# Tuning a nanobody against a 2Fe-2S ferredoxin-type protein

The target was a 2Fe-2S ferredoxin-type domain-containing protein from Rhizobiaceae, and the binder was a nanobody of 123 residues.

Target sequence: MTKIFVTDPAGRETALEAENGELLMKVLRTAGLGIKGSCEGALSCGSCHVHIDPATNDLLEPPAEDEIDMIDLADGAISTSRFSCQIRISPTLDGLRLSIPA

Starting nanobody: EVQLVESGGRLVRTGGSLRLSCAASGFPSSKYIMGWFRQAPGKEREVVAAISRSGRLSWHADFVKGRFTISRDNAKNTVYLQMNSLKPEDTAVYYCAALTKANFRREENYDYWGQGTQVTVSS

Modelled complex:
């Protein structure tokens, strides 16, 4: 289990215990923190978009080129934007902080 | 020294087509999201289209969707705007710009701008 911290669009932070190997998108959806819609790991899905807290961004590997293309043009993108469908929970992500864009 | 130089703007009749070019020098434009903006007389500058660093993904404003196509050739350090089915309301100075921050829709996030090329669409 890996502990992550998620801030919802209203500004409320929730600590989640995430199972290693799960997609971050699924962890968020199960916790009711994802936006509506379906994403099966496809980079065309905007519902996966999260903002990573800069203080914990170095816990993540850099995004792949296809993810970079999608981030480049995502609504509300910032320099620490990622797609949660591209992130698998692992022990190295313990303490990851992120927010759900409004 | 970073430079963006637009070319290809001219007078064209309604329904016509034009291709604008934006030649980049002094930097590898492939490291930047690139955008086309336009400014009609007396109006605020508005984003028309933007293209990802790789060129594989693009966005177009609704008022040009289906008519304009942004593209890039990173080997030539050049960005293009193909403009089809032109209307008088497309008359404007068109600018190429390089995104240096996030959110490609906001002009204040672009630090490098060309001088612009005039497009005039006659009825």
């Amino acid at each position: 289990m890996t502990k992550i911290f998620v801030t919802d669009p209203a500004g409320r932070e929730t600590a989640l215990e995430a199972e290693n190997g799960e997609l971050l998108m699924k962890v968020l959806r199960t916790a009711g923190l994802g936006i509506k819609g379906s994403c099966e790991g496809a980079l065309s899905c905007g519902s996966c978009h999260v903002h990573i807290d800069p203080a914990t961004n170095d816990l993540l590997e850099p995004p792949a080129e296809d993810e970079i293309d999608m981030i480049d043009l995502a609504d509300g993108a910032i320099s620490t934007s990622r797609f949660s469908c591209q992130i698998r929970i692992s022990p190295t992500l313990d303490g990851l902080r992120l927010s759900i864009p409004a | 020294e970073v430079q963006l130089v637009e070319s290809g703007g001219r007078l064209v009749r309604t329904g016509g087509s034009l291709r604008l070019s934006c030649a980049a020098s002094g930097f590898p434009s492939s490291k930047y999201i690139m955008g086309w903006f336009r400014q009609a007389p007396g109006k605020e500058r508005e984003v028309v289209a933007a293209i990802s660093r790789s060129g594989r993904l693009s966005w177009h404003a609704d008022f040009v969707k289906g008519r304009f196509t942004i593209s890039r050739d990173n080997a030539k350090n050049t960005v293009y705007l193909q403009m089809n089915s032109l209307k008088p309301e497309d008359t404007a100075v068109y600018y190429c710009a390089a995104l240096t921050k996030a959110n490609f829709r906001r002009e204040e996030n672009y630090d490098y701008w060309g001088q612009g090329t005039q497009v005039t669409v006659s009825s």

The site on the target comprised an acidic helical stretch, E65 to L73, together with nearby P63, a loop from D75 to T80 and the strand residue S81. Residues are numbered sequentially along each chain, without an antibody numbering scheme.

All structures and outcomes here were computed, and none was tested experimentally. Each variant was made from the best design so far, called the template, and compared with it.

## 1. R56N

The first mutation modeled was R56N, and it appeared to impair binding. In the nanobody's CDR2 loop, R56 had formed salt bridges with the target's E65, D66 and D69. Asparagine is shorter and uncharged, which probably explains why the variant had no reliable placement on this acidic helix.

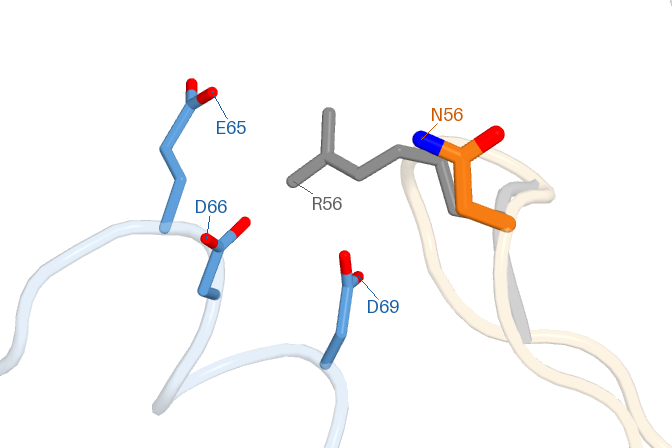
R56N overlaid on the template's pose near target E65, D66 and D69, with the old side chain gray, the new one orange and target residues blue. Each close-up shows one of several predicted models, with close polar atoms joined by dashes; the text follows the consensus of the predictions, so the two can differ.

## 2. R53Y/S58T

The predicted outcome of R53Y/S58T was a loss of binding. In CDR2, R53 had held target D72 through a salt bridge and a backbone hydrogen bond, while S58 only grazed target L73. No convincing pose emerged. The lost charge was a plausible cause, though the paired mutations could not be separated here.

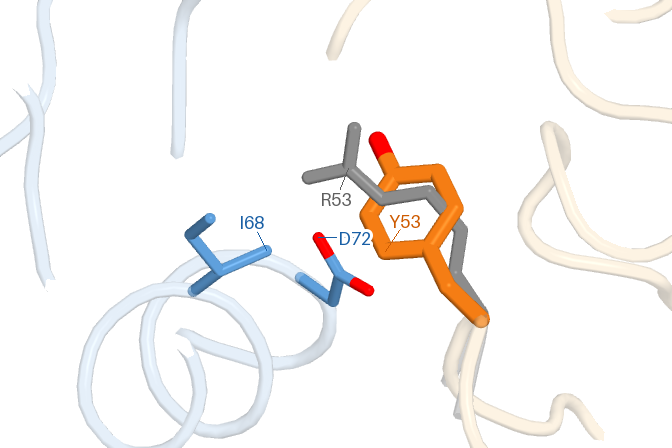
R53Y overlaid on the template's pose beside target I68 and D72.

## 3. R56Y/S58V

Set against the template, R56Y/S58V was inferior in predicted binding. Tyrosine could not supply the charge that R56 had offered the acidic helix, and valine removed a hydroxyl near target L73. Either might have contributed, and the variant's position on the target was uncertain.

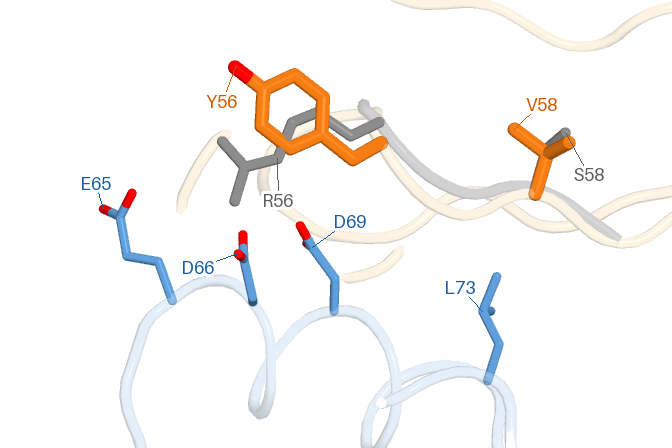
R56Y/S58V overlaid on the template's pose with target E65, D66, D69 and L73.

## 4. I33L/A102G

The sequence containing I33L/A102G was predicted to bind more tightly and became the template. In CDR1, L33 rested against target D72 as isoleucine had. In CDR3, A102 had leaned on target I78, whereas G102 only brushed A77 and I78.

Elsewhere, binder R53 and K101 gained packing against target I68 and S79, respectively, and S54 added a backbone hydrogen bond to target D69, although R56 lost its salt bridge to E65. The loops may have settled differently, but neither mutation could be credited alone.

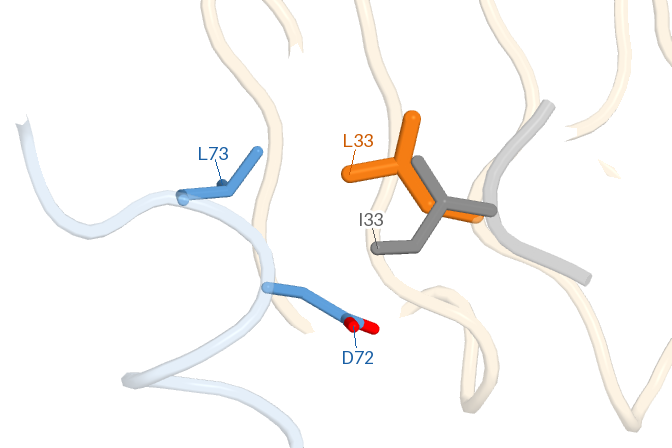
I33L beside target D72 and L73.

## 5. S52H/R56Q

When S52H/R56Q was modeled, it appeared to impair binding severely, leaving no dependable pose. S52 in CDR2 had hydrogen-bonded to target D69 and nestled against D69 and D72, while R56 had paired with D66. Histidine may have crowded the helix just as glutamine removed a favorable charge.

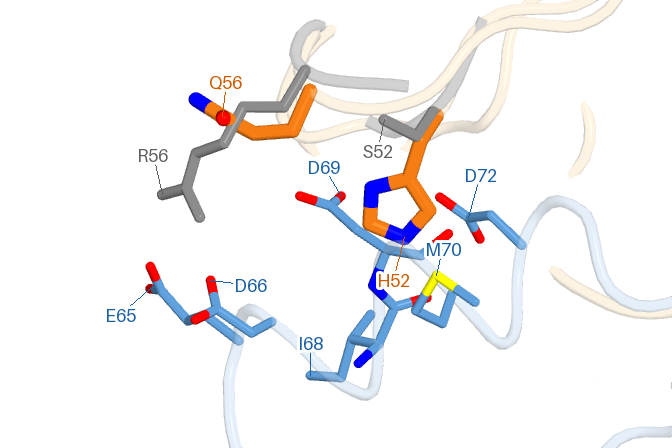
S52H/R56Q overlaid on the template's pose, with target residues including D66, D69 and D72.

## 6. R53F

R53F brought a large loss of predicted binding. Binder R53 had lain against target I68 and made a salt bridge and backbone hydrogen bond with D72. Phenylalanine offers a packing surface but no charge, and like the earlier tyrosine variant, this one could not be placed reliably. The salt bridge probably mattered.

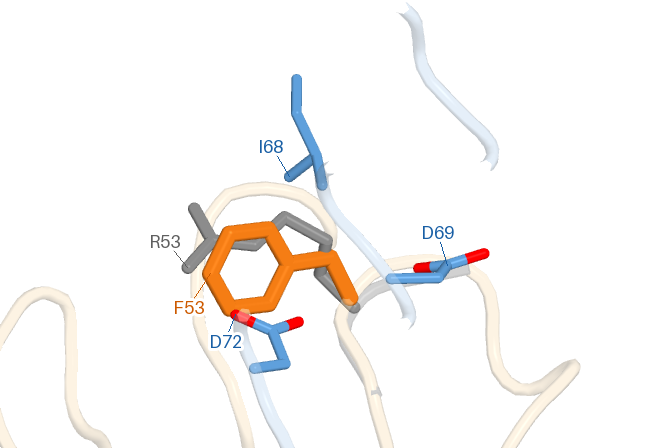
R53F overlaid on the template's pose near target I68, D69 and D72.

## 7. L33K

Compared with the template, L33K had inferior computed binding. Binder L33 had packed against target D72, so lysine might seem a natural partner, yet no clear pose resulted. Perhaps this spot suited a branched, nonpolar side chain better than a long, charged one.

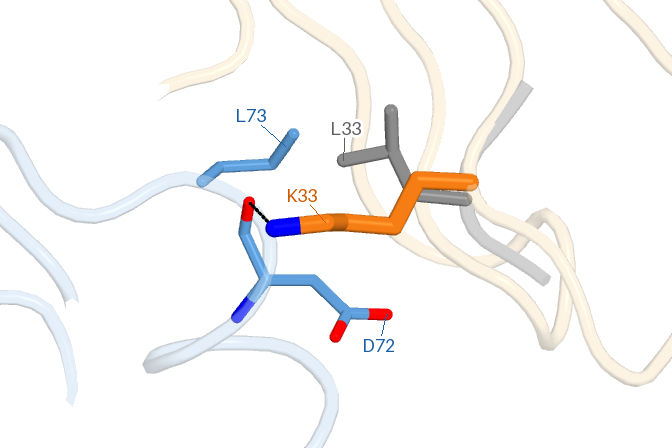
L33K near target D72 and L73.

## 8. A50S

The nanobody carrying A50S was predicted to bind more loosely. A50 in CDR2 had just reached target L73. A hydroxyl may have been unwelcome beside leucine, but so faint a contact, with no trustworthy pose for the variant, explained little.

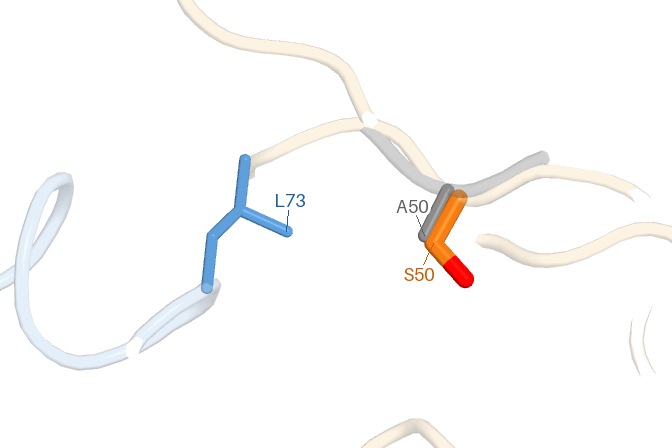
A50S beside target L73.

## 9. S58T

Modeled alone, S58T appeared to leave binding about the same. Threonine skimmed target L73 as serine had. Binder L33 gained packing against L73 and R53 a backbone hydrogen bond to target D69, but the template was retained. In hindsight, this pointed to R53Y as the likelier problem in variant 2.

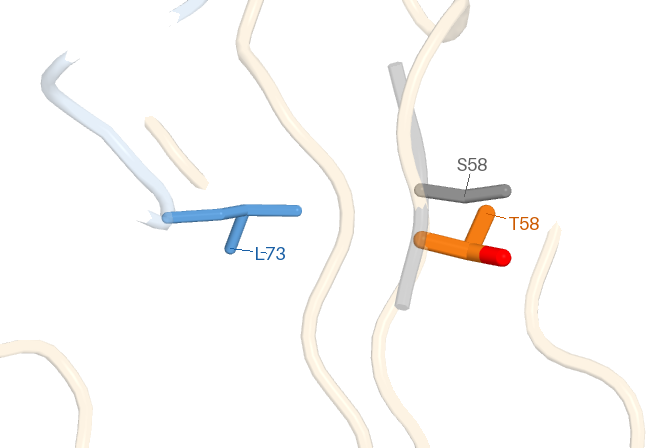
S58T beside target L73.

## 10. F104Y

The computed outcome of F104Y was a steep loss of binding. F104 in CDR3 had made a hydrophobic contact with target L73. Tyrosine adds only a hydroxyl, yet the variant lacked a credible pose, suggesting little tolerance there for extra bulk or polarity.

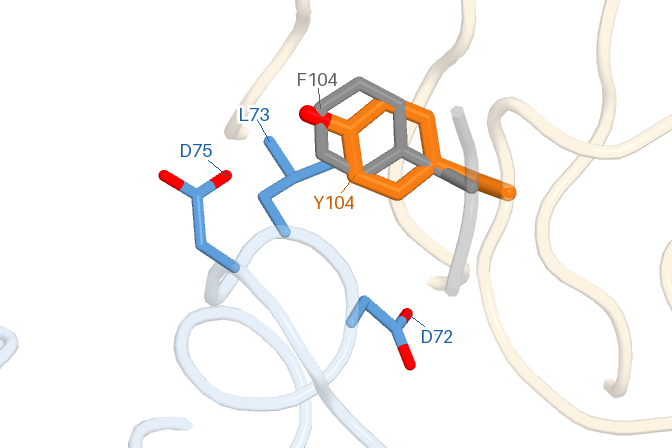
F104Y near target D72, L73 and D75.

## 11. K101R

K101R was superior to the template in predicted binding and was carried forward. In CDR3, arginine kept lysine's packing against target S79 and added hydrogen bonds to the backbone of S79 and S81. Binder R53 also gained a backbone hydrogen bond to target D69. With charge unchanged, the benefit probably came from arginine's broad, hydrogen-donating guanidinium group.

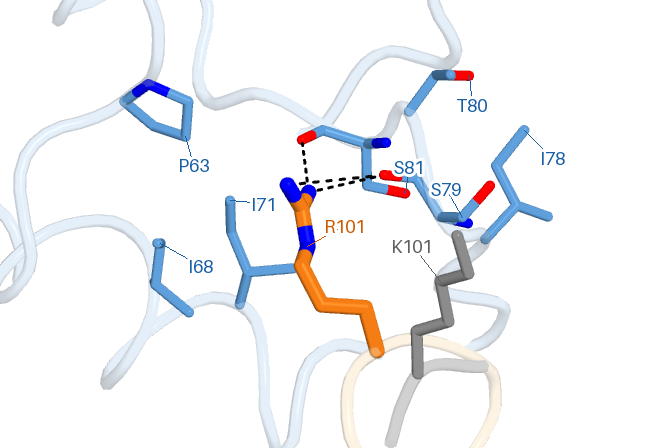
K101R among target residues including I78, S79, T80 and S81.

## 12. R56S/R101K

The sequence containing R56S/R101K was predicted to bind far more loosely, with no settled pose. It gave up the side chains that had bridged to target D66 and D69 and bonded to the S79 and S81 backbone. Since variant 4 had docked with K101 and differed only at position 56, R56S probably did much of the damage.

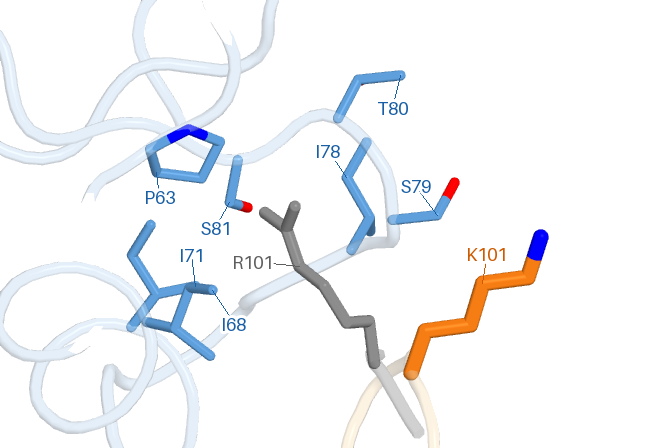
R101K among target residues including S79, T80 and S81.

## 13. S58T

S58T was modeled again, now alongside R101, and binding appeared essentially unaffected. Both serine and threonine made only glancing contact with target L73, so the extra methyl group seemed to have little to do. The template kept S58.

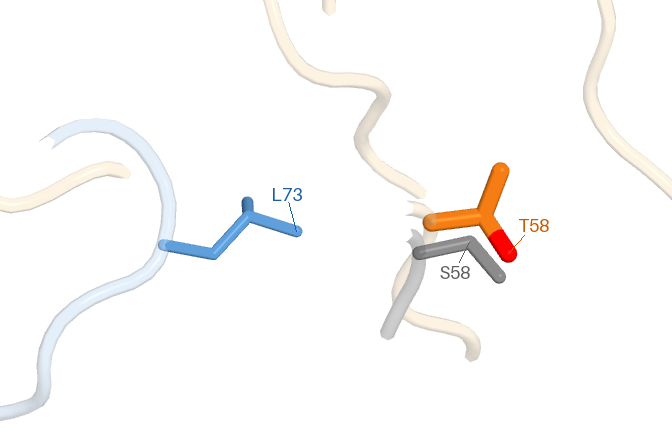
S58T next to target L73.

## 14. R101S

R101S resulted in a loss of predicted binding. Serine still lay against target S79, but the hydrogen bonds to the S79 and S81 backbone disappeared, presumably because it was too short to reach. Binder W59 also lost its packing against target L73.

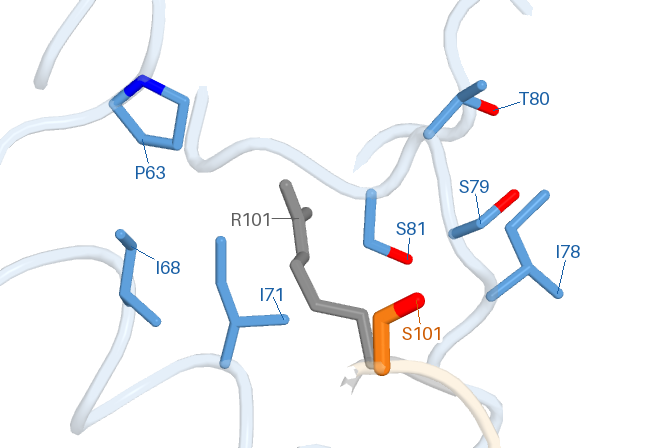
R101S with target residues including I78, S79 and S81.

## 15. R101L

Against the template, R101L came out inferior in modeled binding. Leucine packed against target I78 and S79 but could not reproduce arginine's hydrogen bonds. Although binder L57 gained contact with target D69, W59 lost its packing against L73, and backbone hydrogen bonds from binder R53 to D69 and N103 to A77 vanished. Nonpolar contact seemed a poor substitute at position 101.

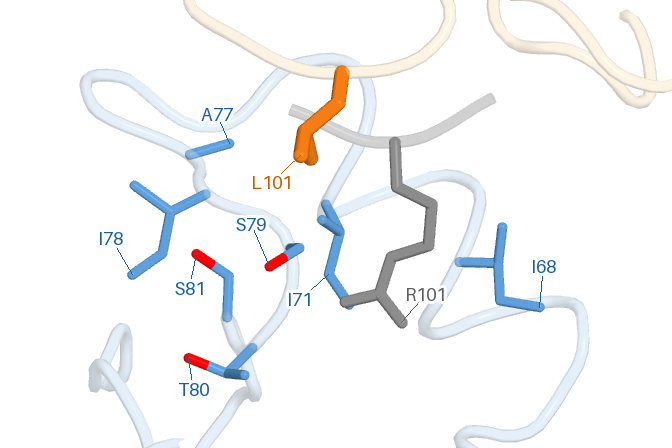
R101L with target residues including A77, I78, S79 and S81.

## 16. S54I/F104L

With S54I/F104L, the nanobody was expected to bind much more loosely and could not be positioned with confidence. S54 in CDR2 had hydrogen-bonded to target D69 through both backbone and side chain, and isoleucine lacks the hydroxyl. Leucine meanwhile replaced the ring that had met target L73. Either loss could have been responsible.

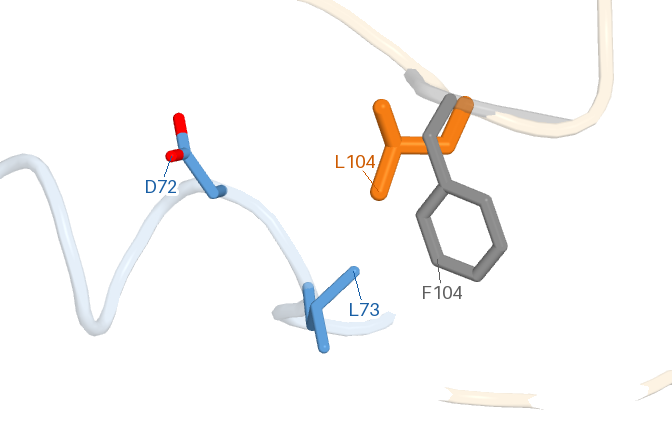
F104L overlaid on the template's pose beside target D72 and L73.

## 17. F104N

In the modeled complex, F104N appeared to impair binding greatly, and the docking became uncertain. Small, polar asparagine was unlikely to cover target L73 as phenylalanine had. Together with F104Y, this suggested a preference for an unmodified, nonpolar ring.

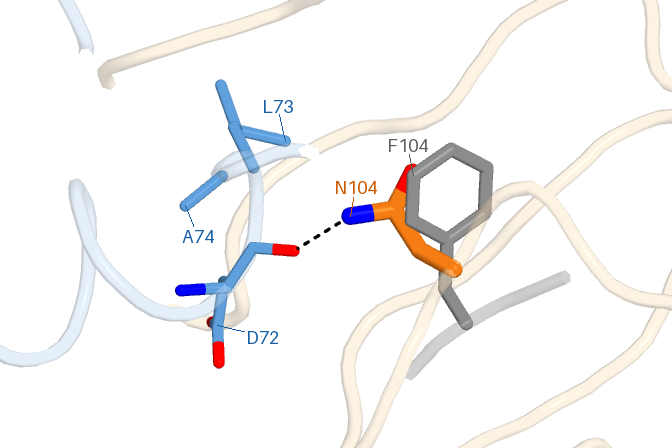
F104N near target D72, L73 and A74.

## 18. T100D

The predicted outcome of T100D was a gain in binding, making it the new template. T100 in CDR3 had no consistent target contact, and D100 only brushed target D72, a like charge. The contacts did not explain the gain, though aspartate might have helped organize the nanobody's own positively charged loops.

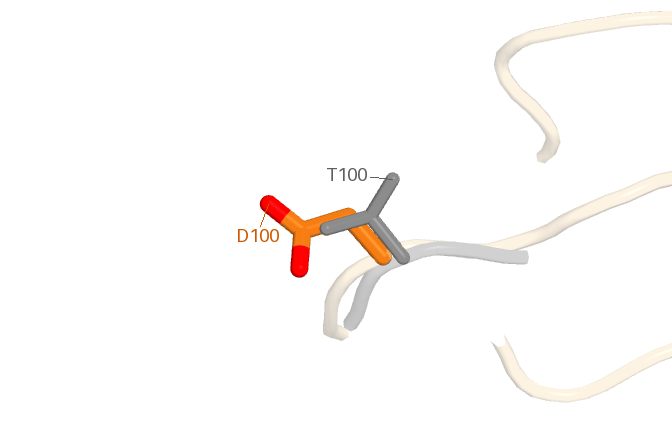
T100D, with no target residue close enough to be drawn.

## 19. A50V

Set beside the template, A50V was inferior in predicted binding. Valine, like alanine, made only marginal contact with target L73, so the interface offered no clear reason. Because polar serine had also fared worse, the constraint may have been space within the nanobody.

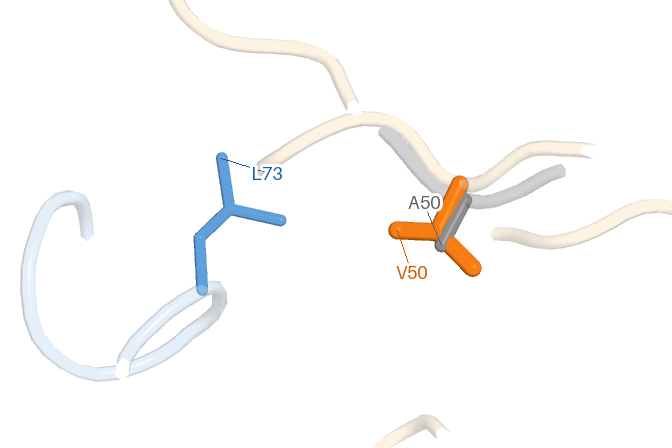
A50V beside target L73.

## The resulting design

The best design was variant 18, carrying I33L/T100D/K101R/A102G. Its predicted binding was far better than that of the starting nanobody, although confidence in the modeled interface was only moderate.

Final nanobody: EVQLVESGGRLVRTGGSLRLSCAASGFPSSKYLMGWFRQAPGKEREVVAAISRSGRLSWHADFVKGRFTISRDNAKNTVYLQMNSLKPEDTAVYYCAALDRGNFRREENYDYWGQGTQVTVSS

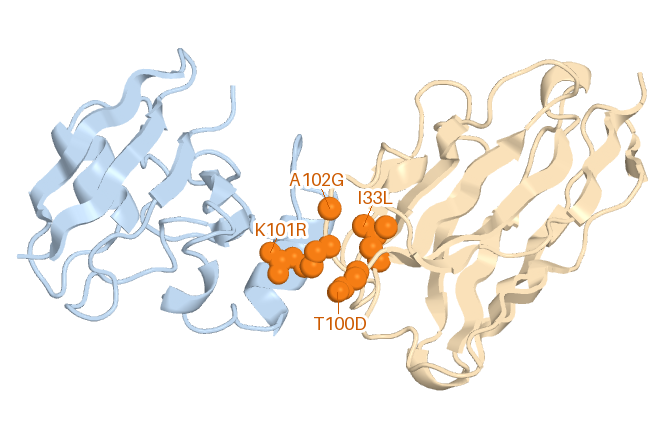
The whole final complex, with the target pale blue, the binder pale orange and side chains that differ from the start as orange spheres.

## What this target wants from a binder

Along the target's acidic helix, the predictions favored positive charge and small hydrogen-bonding side chains. Binder R53 and R56 paired with target D72 and D69, respectively, while S52 and S54 bonded to D69, though neither serine was mutated alone. The helix's nonpolar residues called for hydrophobic partners, with binder F104 and W59 against target L73 and binder L57 against M70.

Beyond the helix, arginine was preferred at binder position 101, where it reached the backbone of target S79 and S81. Binder N103 and R105, never varied, engaged target A77 and D75. L33 and G102 were favored as a pair, and D100 helped for reasons that remained unclear.

The predictions argued against neutral replacements for binder R53 or R56, substitutes for F104, lysine at 33 and side chains larger than alanine at 50. Position 58 accepted serine or threonine about equally.